Varying a nanobody against a phosphopantetheine-binding protein

The starting design is a 126-residue nanobody that sits against a largely helical, acid-rich face of a phosphopantetheine-binding protein from Actinomycetes. Every structure and outcome here comes from computation, and none from an assay.

Target sequence: MSVDVFAFLVDALKSMNYDTSSVTRETALGANGLELESLAVAEVSIQVEDAYGVRFDEDEAERLAMMTVGDLADEITARMGQK

Starting design: EVQLVESGGGVVQPGGSLRLSCAASGFTLGSNNMYWYRQAAGIERELIASIARSGLEYYVDSVKGRFTISRDNSENTMYLQMNSLRAEDTGLYYCARIEVRPDPDYPYSDIASIYWGQGTLVTVSS

The predicted pose of the binder on its target:
């Protein structure tokens, strides 16, 4: 089954009122890009868990916030292989 | 076309060390996020470590402080240095990458799949 995690993430960001018109796989989630706040990172993490069954631990939030959108999509895909 | 070949597995005593290698061909390893998985008998494959193309590393708790992921982009090869090995580290070790292609029916969507190597066996005798 093919899973379009990147498109899911873009839609999630859009639903939280981030400007996604120029988002690519290379767009940073944090300070050099979308500048997600900690609440937004937590919300994305919740949506990911609900959609894909992939859980991120609390101590991972800072690392996730330093990723690009593409890096996060790949990380989710890698962890889905753990079912 | 795309190949991942793991090597360096073997038999070691508890407390020992091994260094695994993952030789990549058909793509540039340093331009991709790369992953190590392991599979013990009776258990599904589990992600144990990753290295992002930026160099950012991730480790699961069971291997933190004992395993170190690294790469040599000039040799197109990734490594896993495993120290303080335990019996529970016994298993097949795989390197992997994520392939991403555009969905031909939805041009803004991507299809992602995991590409595995053949695996290298690590046995920690107790």
């Amino acid at each position: 089954m093919s899973v379009d995690v990147f498109a899911f993430l873009v839609d999630a960001l859009k639903s939280m009122n981030y400007d996604t018109s120029s988002v690519t796989r290379e767009t940073a989630l944090g300070a050099n890009g979308l500048e997600l706040e900690s609440l937004a990172v937590a919300e994305v993490s919740i949506q990911v868990e609900d959609a894909y069954g992939v859980r991120f631990d609390e101590d991972e939030a800072e690392r996730l916030a330093m990723m690009t959108v593409g890096d996060l999509a790949d990380e989710i895909t890698a962890r889905m292989g753990q079912k | 076309e795309v190949q991942l070949v793991e090597s360096g597995g073997g038999v070691v005593q508890p407390g020992g060390s091994l260094r695994l290698s993952c030789a990549a061909s058909g793509f540039t390893l340093g331009s991709n996020n790369m992953y190590w998985y392991r599979q013990a008998a009776g258990i599904e494959r589990e992600l144990i470590a990753s290295i992002a193309r930026s160099g950012l590393e991730y480790y699961v708790d069971s291997v933190k402080g004992r395993f170190t992921i690294s790469r040599d982009n000039s040799e197109n090869t990734m490594y896993l240095q495993m120290n303080s090995l335990r019996a529970e580290d016994t298993g097949l070790y795989y390197c992997a990458r994520i392939e991403v292609r555009p969905d031909p029916d939805y041009p803004y969507s991507d299809i992602a799949s995991i590409y595995w190597g053949q695996g290298t066996l690590v046995t920690v005798s107790s």

Residues are numbered sequentially along each chain, with no antibody scheme, and belong to the nanobody unless marked as the target's. In CDR1, the first binding loop, Asn33 hydrogen-bonds to target Asp71 and Asp74, and Tyr35 rests on target Ala78. In CDR2, Arg53 forms salt bridges with target Glu26 and Asp71, while Tyr58 lies against target Glu60, Arg63 and Arg79. CDR3 sets Ile98 on the helix around target Thr77 and reaches target Asp4 and Arg25. Framework residues Tyr37, Glu44 and Leu47 meet the target near its C-terminus. Each step is compared with the incumbent, the best design so far.

Step 1 is Ile98Lys. Following this mutation, the complex shows greatly impaired predicted binding. Isoleucine lies against target Asp74, Thr77 and Ala78, whereas the lysine variant has no reliable placement on the target. A positive charge might look attractive beside an aspartate, but this spot probably calls for a compact, nonpolar side chain that pays little to leave water.

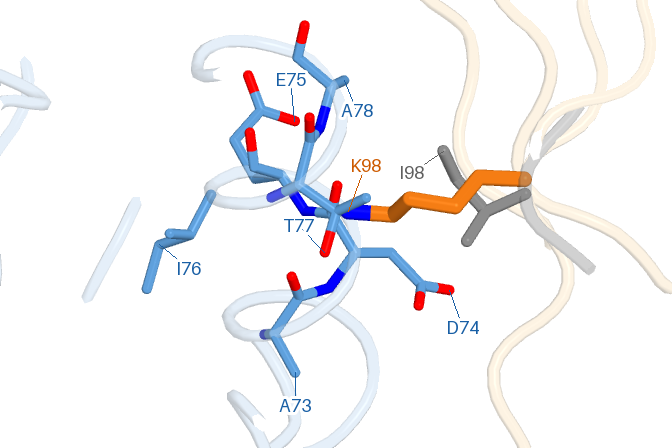
Ile98Lys overlaid on the incumbent's pose near target Asp74, Thr77 and Ala78, with the old side chain gray, the new one orange and target residues blue. Dashes in these pictures mark polar contacts in a single prediction; the description keeps to bonds found in a majority of the models.

Step 2 pairs Tyr58Ser with Ser109Val. Against the target, this variant is predicted to perform worse than the incumbent. It removes the ring that meets target Glu60, Arg63 and Arg79, and replaces a serine that hydrogen-bonds to target Asp4 with a nonpolar residue. Either change could matter, and the resulting pose is too uncertain to show what the new side chains do.

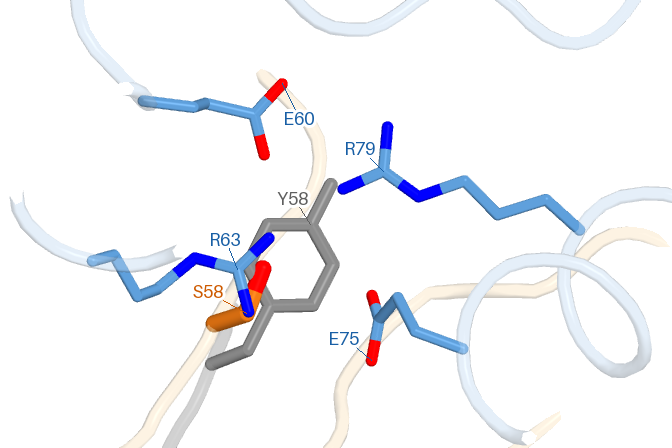
Tyr58Ser with target Glu60, Arg63, Glu75 and Arg79.

Step 3 brings Ser50Arg, with which affinity is expected to decrease. This CDR2 serine only grazes target Glu75. Arginine could in principle pair with that acid, but no dependable pose supports such a bridge. The long side chain may simply need more room than the site offers.

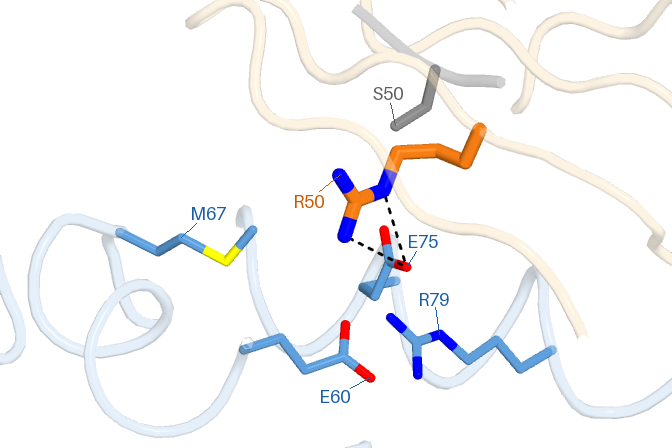
Ser50Arg with target Glu60, Met67, Glu75 and Arg79.

Step 4, Ser109Asp, leaves predicted affinity at about the incumbent's level. The serine touches and hydrogen-bonds to target Asp4, while the aspartate puts a like charge beside it. That exchange looks unfavorable, and the contacts do not explain why it is tolerated, though water may screen the charges. The mutation is not carried forward.

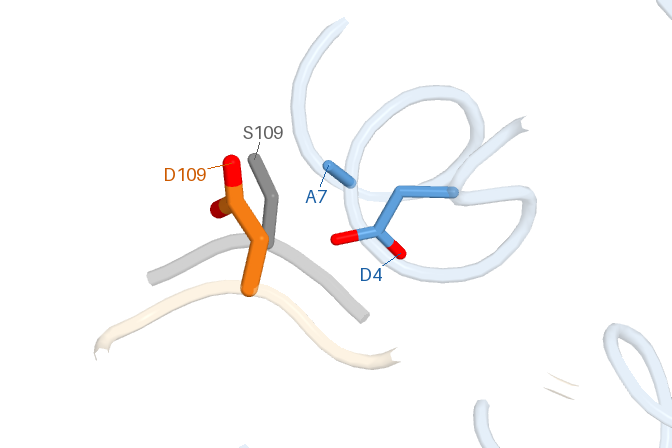
Ser109Asp with target Asp4 and Ala7.

Step 5 combines Asn33Asp and Tyr35Gln. Relative to the incumbent, the pair is predicted to strongly disfavor complex formation. Aspartate brings a negative charge to where asparagine hydrogen-bonds with target Asp71 and Asp74, and glutamine lacks the ring that covers target Ala78. Repulsion and lost packing are both plausible, but the variant cannot be placed reliably and the two effects cannot be separated.

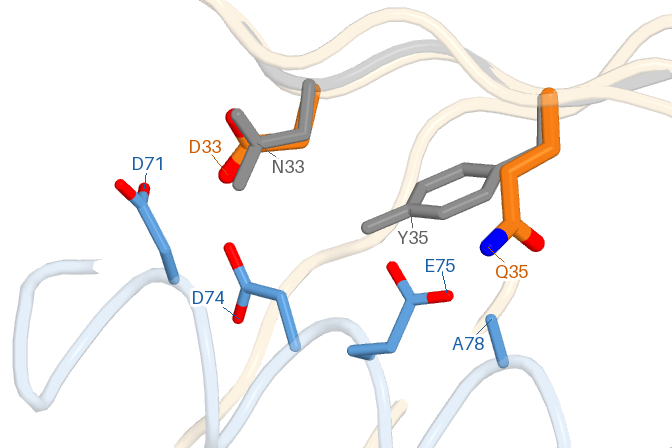
Asn33Asp and Tyr35Gln overlaid on the incumbent's pose, with target Asp71, Asp74, Glu75 and Ala78.

Step 6 is Tyr58Phe, after which the modelled complex shows essentially unchanged binding. Phenylalanine stays against target Arg79 but no longer meets target Glu60 or Arg63, and elsewhere Ser109 loses its packing against target Asp4. This suggests that the ring against the arginine is the useful part of Tyr58 and that the hydroxyl is dispensable. The incumbent keeps its tyrosine.

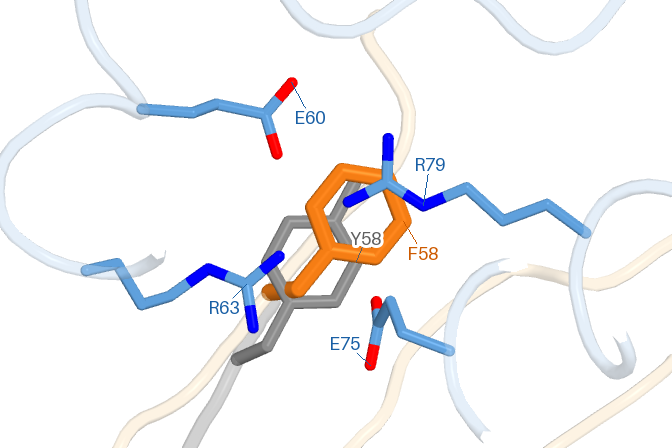
Tyr58Phe with target Glu60, Arg63, Glu75 and Arg79.

Step 7 joins Tyr58Lys to Ile111Val, and the variant performs worse than the incumbent in the prediction. Lysine replaces the flat ring beside target Arg79 with a flexible, charged chain, while Ile111 has no steady contact to lose. That points toward position 58, although a double mutant with an uncertain pose cannot settle the matter.

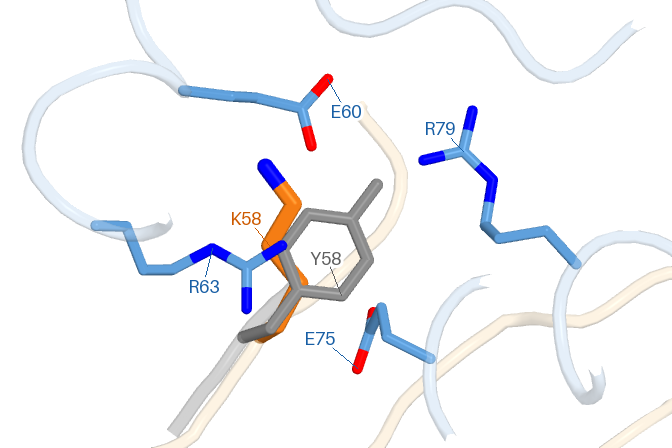
Tyr58Lys with target Glu60, Arg63, Glu75 and Arg79.

Step 8 makes Arg53His and Tyr58Asn together. With both in place, affinity is expected to fall sharply. Histidine is shorter than arginine and mostly neutral, so it is unlikely to sustain the salt bridges to target Glu26 and Asp71. Asparagine, meanwhile, removes the ring at position 58. No trustworthy pose emerges, and each mutation's share of the loss is unknown.

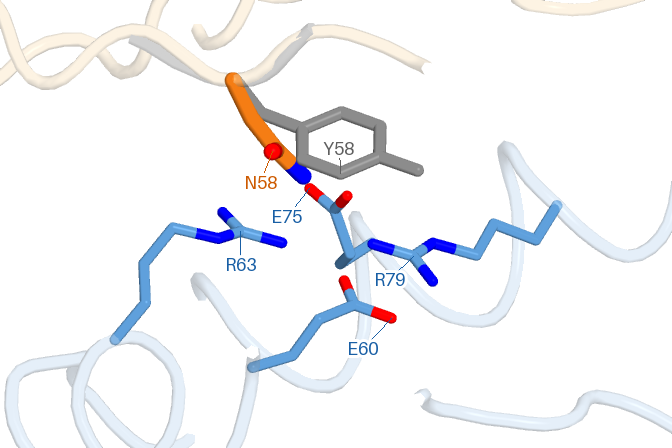
Tyr58Asn overlaid on the incumbent's pose, with target Glu60, Arg63, Glu75 and Arg79.

Step 9 is Tyr58Lys alone, and predicted affinity is diminished versus the incumbent. The lysine is therefore enough to cause a loss without Ile111Val. Its contacts remain uncertain, but its charge could sit poorly near target Arg63 and Arg79. Since phenylalanine is tolerated and every nonaromatic replacement appears in a poorer variant, the simplest inference is that this patch prefers a ring.

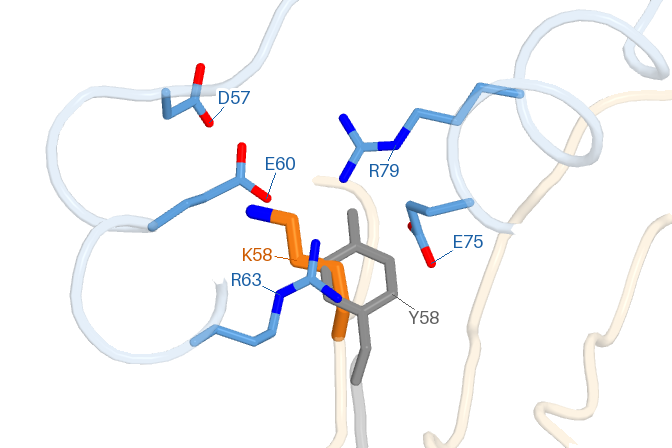
Tyr58Lys with target Asp57, Glu60, Arg63, Glu75 and Arg79.

Step 10 is Tyr35Arg. Relative to the incumbent, it seems to weigh heavily against complex formation in the model. The tyrosine covers target Ala78, whose methyl group offers nothing to pair with a charge. The arginine variant finds no convincing pose, which fits the idea that this patch needs a nonpolar surface despite the acids nearby.

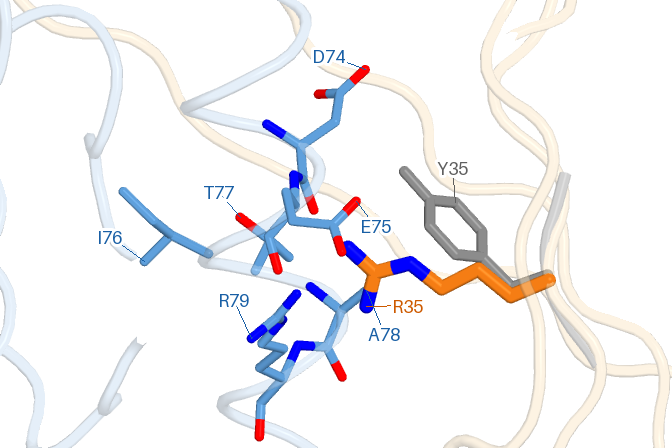
Tyr35Arg overlaid on the incumbent's pose, with target Asp74 through Arg79.

Step 11 is Ala52Leu. Following this mutation, the complex shows greatly improved predicted binding. Alanine makes no steady contact, whereas leucine reaches target Met67 and Asp71. Hydrogen bonds to target Arg63 also appear, from Ser50 and from the backbone of Glu57. Leucine is a natural hydrophobic partner for methionine, and it probably fills a gap and helps seat the rest of CDR2. This variant becomes the incumbent.

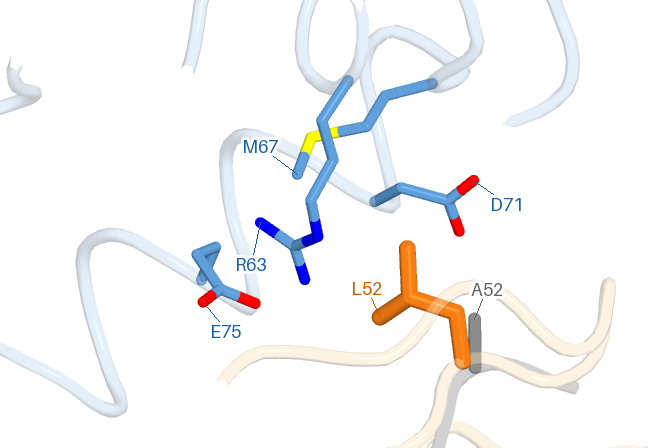
Ala52Leu with target Arg63, Met67, Asp71 and Glu75.

Step 12 gives the Glu57Thr variant, which is predicted to perform on par with the incumbent. Position 57 holds target Arg63 through its backbone, and threonine keeps that hydrogen bond, which may be why the side chain matters little. Glu44 loses contact with target Lys83 at no evident cost. The incumbent retains Glu57.

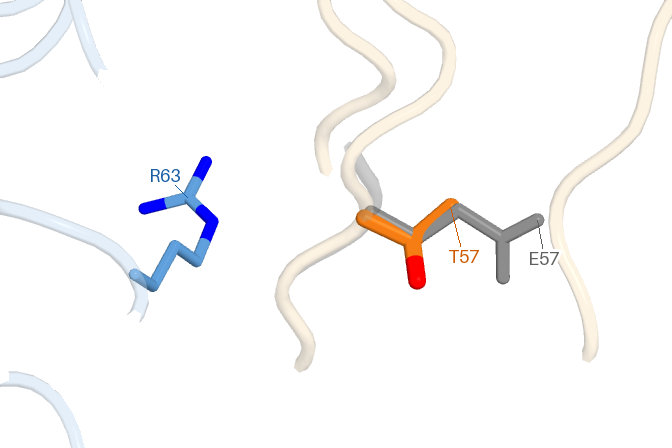
Glu57Thr with target Arg63.

Step 13 introduces Ile111Phe and Ala112Phe, with which affinity is expected to decrease. Both original residues only brush the target. Phe112 now presses against target Val3, Val5 and Thr77, while Phe111 finds no steady partner. Asp110 comes up against the like-charged target Asp4, Ser109 loses its hydrogen bond to that residue, and Glu44 parts from target Lys83. The added hydrophobic contact apparently fails to pay for the disturbance around it.

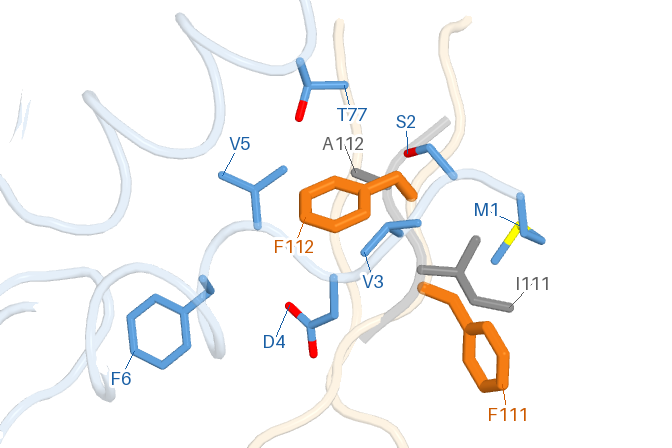
Ile111Phe and Ala112Phe with target Met1 through Phe6 and Thr77.

Step 14, Asn33Ser with Glu57Thr, leaves predicted affinity below the incumbent's. Serine only skims target Asp71, and the hydrogen bonds to target Asp71 and Asp74 are gone. Thr57 keeps its backbone bond and Glu44 leaves target Lys83, just as in step 12. Because Glu57Thr alone is neutral, the loss most likely comes from Asn33Ser, whose side chain seems too short to span the acids.

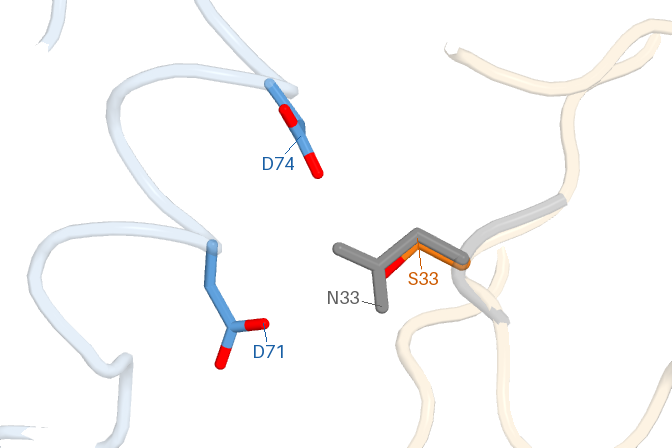
Asn33Ser with target Asp71 and Asp74.

Step 15 couples Asn33Gly with Tyr108Trp. Relative to the incumbent, they appear to disfavor the modelled complex. Glycine has no side chain to offer target Asp71 and Asp74, while position 108 trades a glancing contact with target Asp4 for one with target Ala7. The missing asparagine is the likelier cause in light of step 14, though the tryptophan is not tested alone.

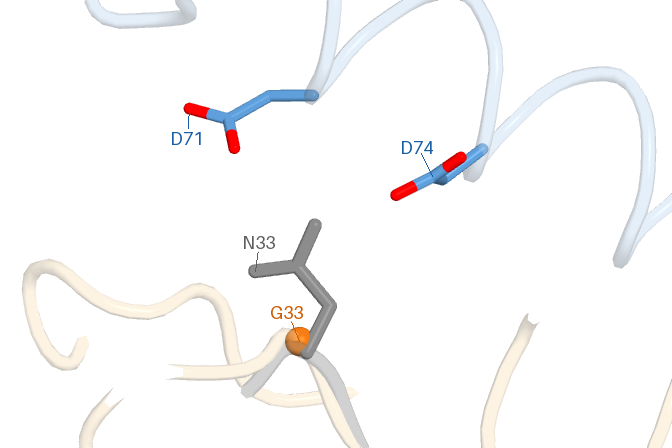
Asn33Gly with target Asp71 and Asp74.

Step 16 makes Ile98Val and Ile111Asn, after which the complex shows improved predicted binding. Valine stays against target Asp74 and Thr77 but gives up target Ala78. Unlike lysine, it preserves a branched, nonpolar side chain here. Position 111 goes from a faint contact with target Met1 to a backbone hydrogen bond with target Asp4, and Tyr108 settles against target Phe6, Ala7 and Val10. CDR3 may fit better as a whole, but neither mutation can take the credit alone. Both join Ala52Leu in the incumbent.

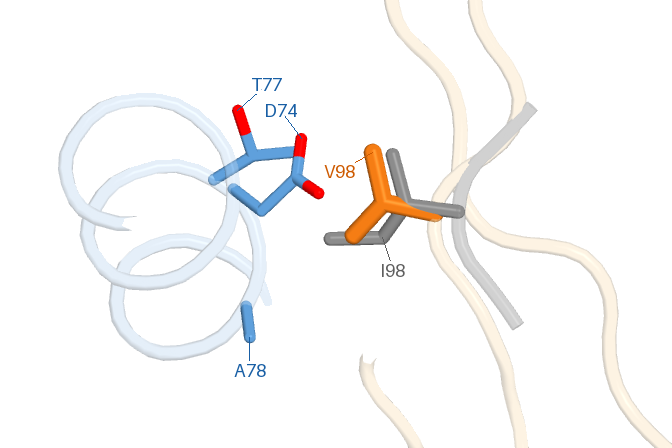
Ile98Val with target Asp74, Thr77 and Ala78.

Step 17 is Asn32Tyr. Against the target, this variant is predicted to perform better than the incumbent. Neither residue makes a steady contact from this CDR1 position, so direct interactions do not explain the gain. Elsewhere, Val100 gains a backbone hydrogen bond to target Arg25 and contact with target Ala73, Arg53 comes near the like-charged target Arg25, and Tyr108 loses its recent packing. An indirect effect on loop shape is possible. The mutation is carried forward.

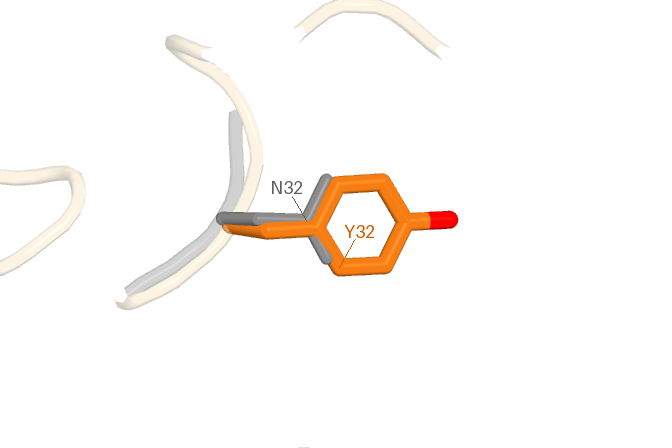
Asn32Tyr, with no target residue close enough to be drawn.

Step 18 brings Val100Leu, with which affinity is expected to drop steeply. Valine lies against target Ala73 and Thr77 and makes backbone hydrogen bonds to target Arg25 and Asp74. Leucine keeps those bonds but exchanges target Thr77 for target Val5. Val98 also loses contact with target Asp74, and Asp110 loses a hydrogen bond to the backbone of target Ala7. The longer side chain probably nudges CDR3 out of a close fit, and a new salt bridge from Glu99 to target Arg25 does not compensate. Valine stays.

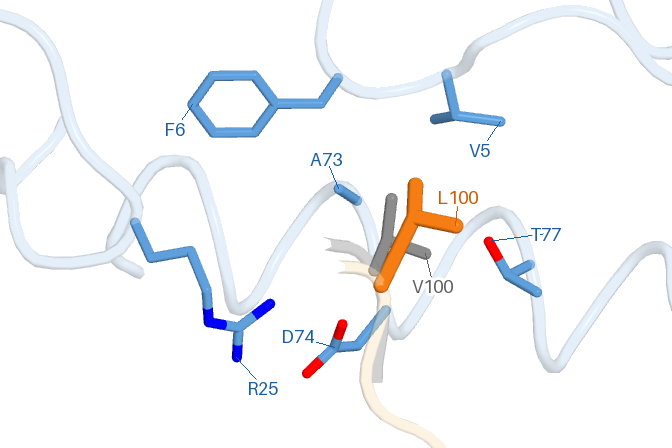
Val100Leu with target Val5, Phe6, Arg25, Ala73, Asp74 and Thr77.

The best design overall is the variant from step 17, carrying Asn32Tyr, Ala52Leu, Ile98Val and Ile111Asn. It ranks far above the starting design in predicted binding, and its interface is modelled with confidence.

Final design: EVQLVESGGGVVQPGGSLRLSCAASGFTLGSYNMYWYRQAAGIERELIASILRSGLEYYVDSVKGRFTISRDNSENTMYLQMNSLRAEDTGLYYCARVEVRPDPDYPYSDNASIYWGQGTLVTVSS

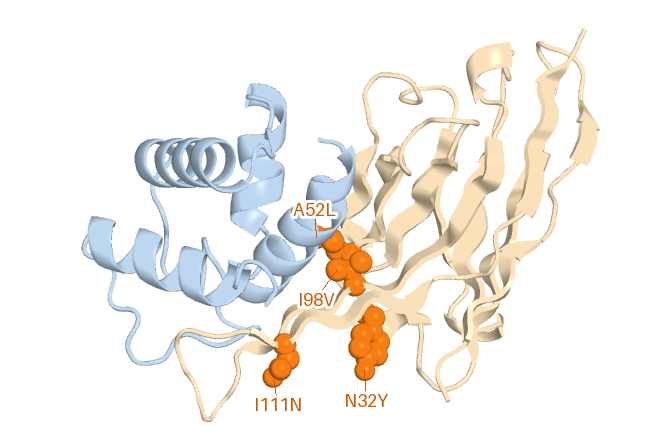
The whole final complex, with the target pale blue, the nanobody pale orange and the side chains that differ from the start as orange spheres.

For this target, the predictions favor well-sized nonpolar contacts along and beside its C-terminal helix. The clearest gain comes from leucine at position 52, reaching target Met67. They also favor tyrosine at 35 over target Ala78, an aromatic ring at 58 against target Arg79, and compact branched residues at 98 and 100 around target Thr77, both valine in the best design.

Among polar contacts, they favor keeping Asn33 between target Asp71 and Asp74 and, on less direct evidence, Arg53 against target Glu26 and Asp71. The best design also holds target Arg63 through Ser50 and the backbone of Glu57, while Asp110 hydrogen-bonds to the target's backbone from Val5 to Ala7. Tyrosine at 32 is favored without a steady contact of its own, and asparagine at 111 is supported only together with Val98.

The predictions argue against positive charges at 35, 50, 58 or 98, however acidic the target's face looks. They also discourage shortening the side chain at 33, lengthening the one at 100, or placing bulky rings at both 111 and 112.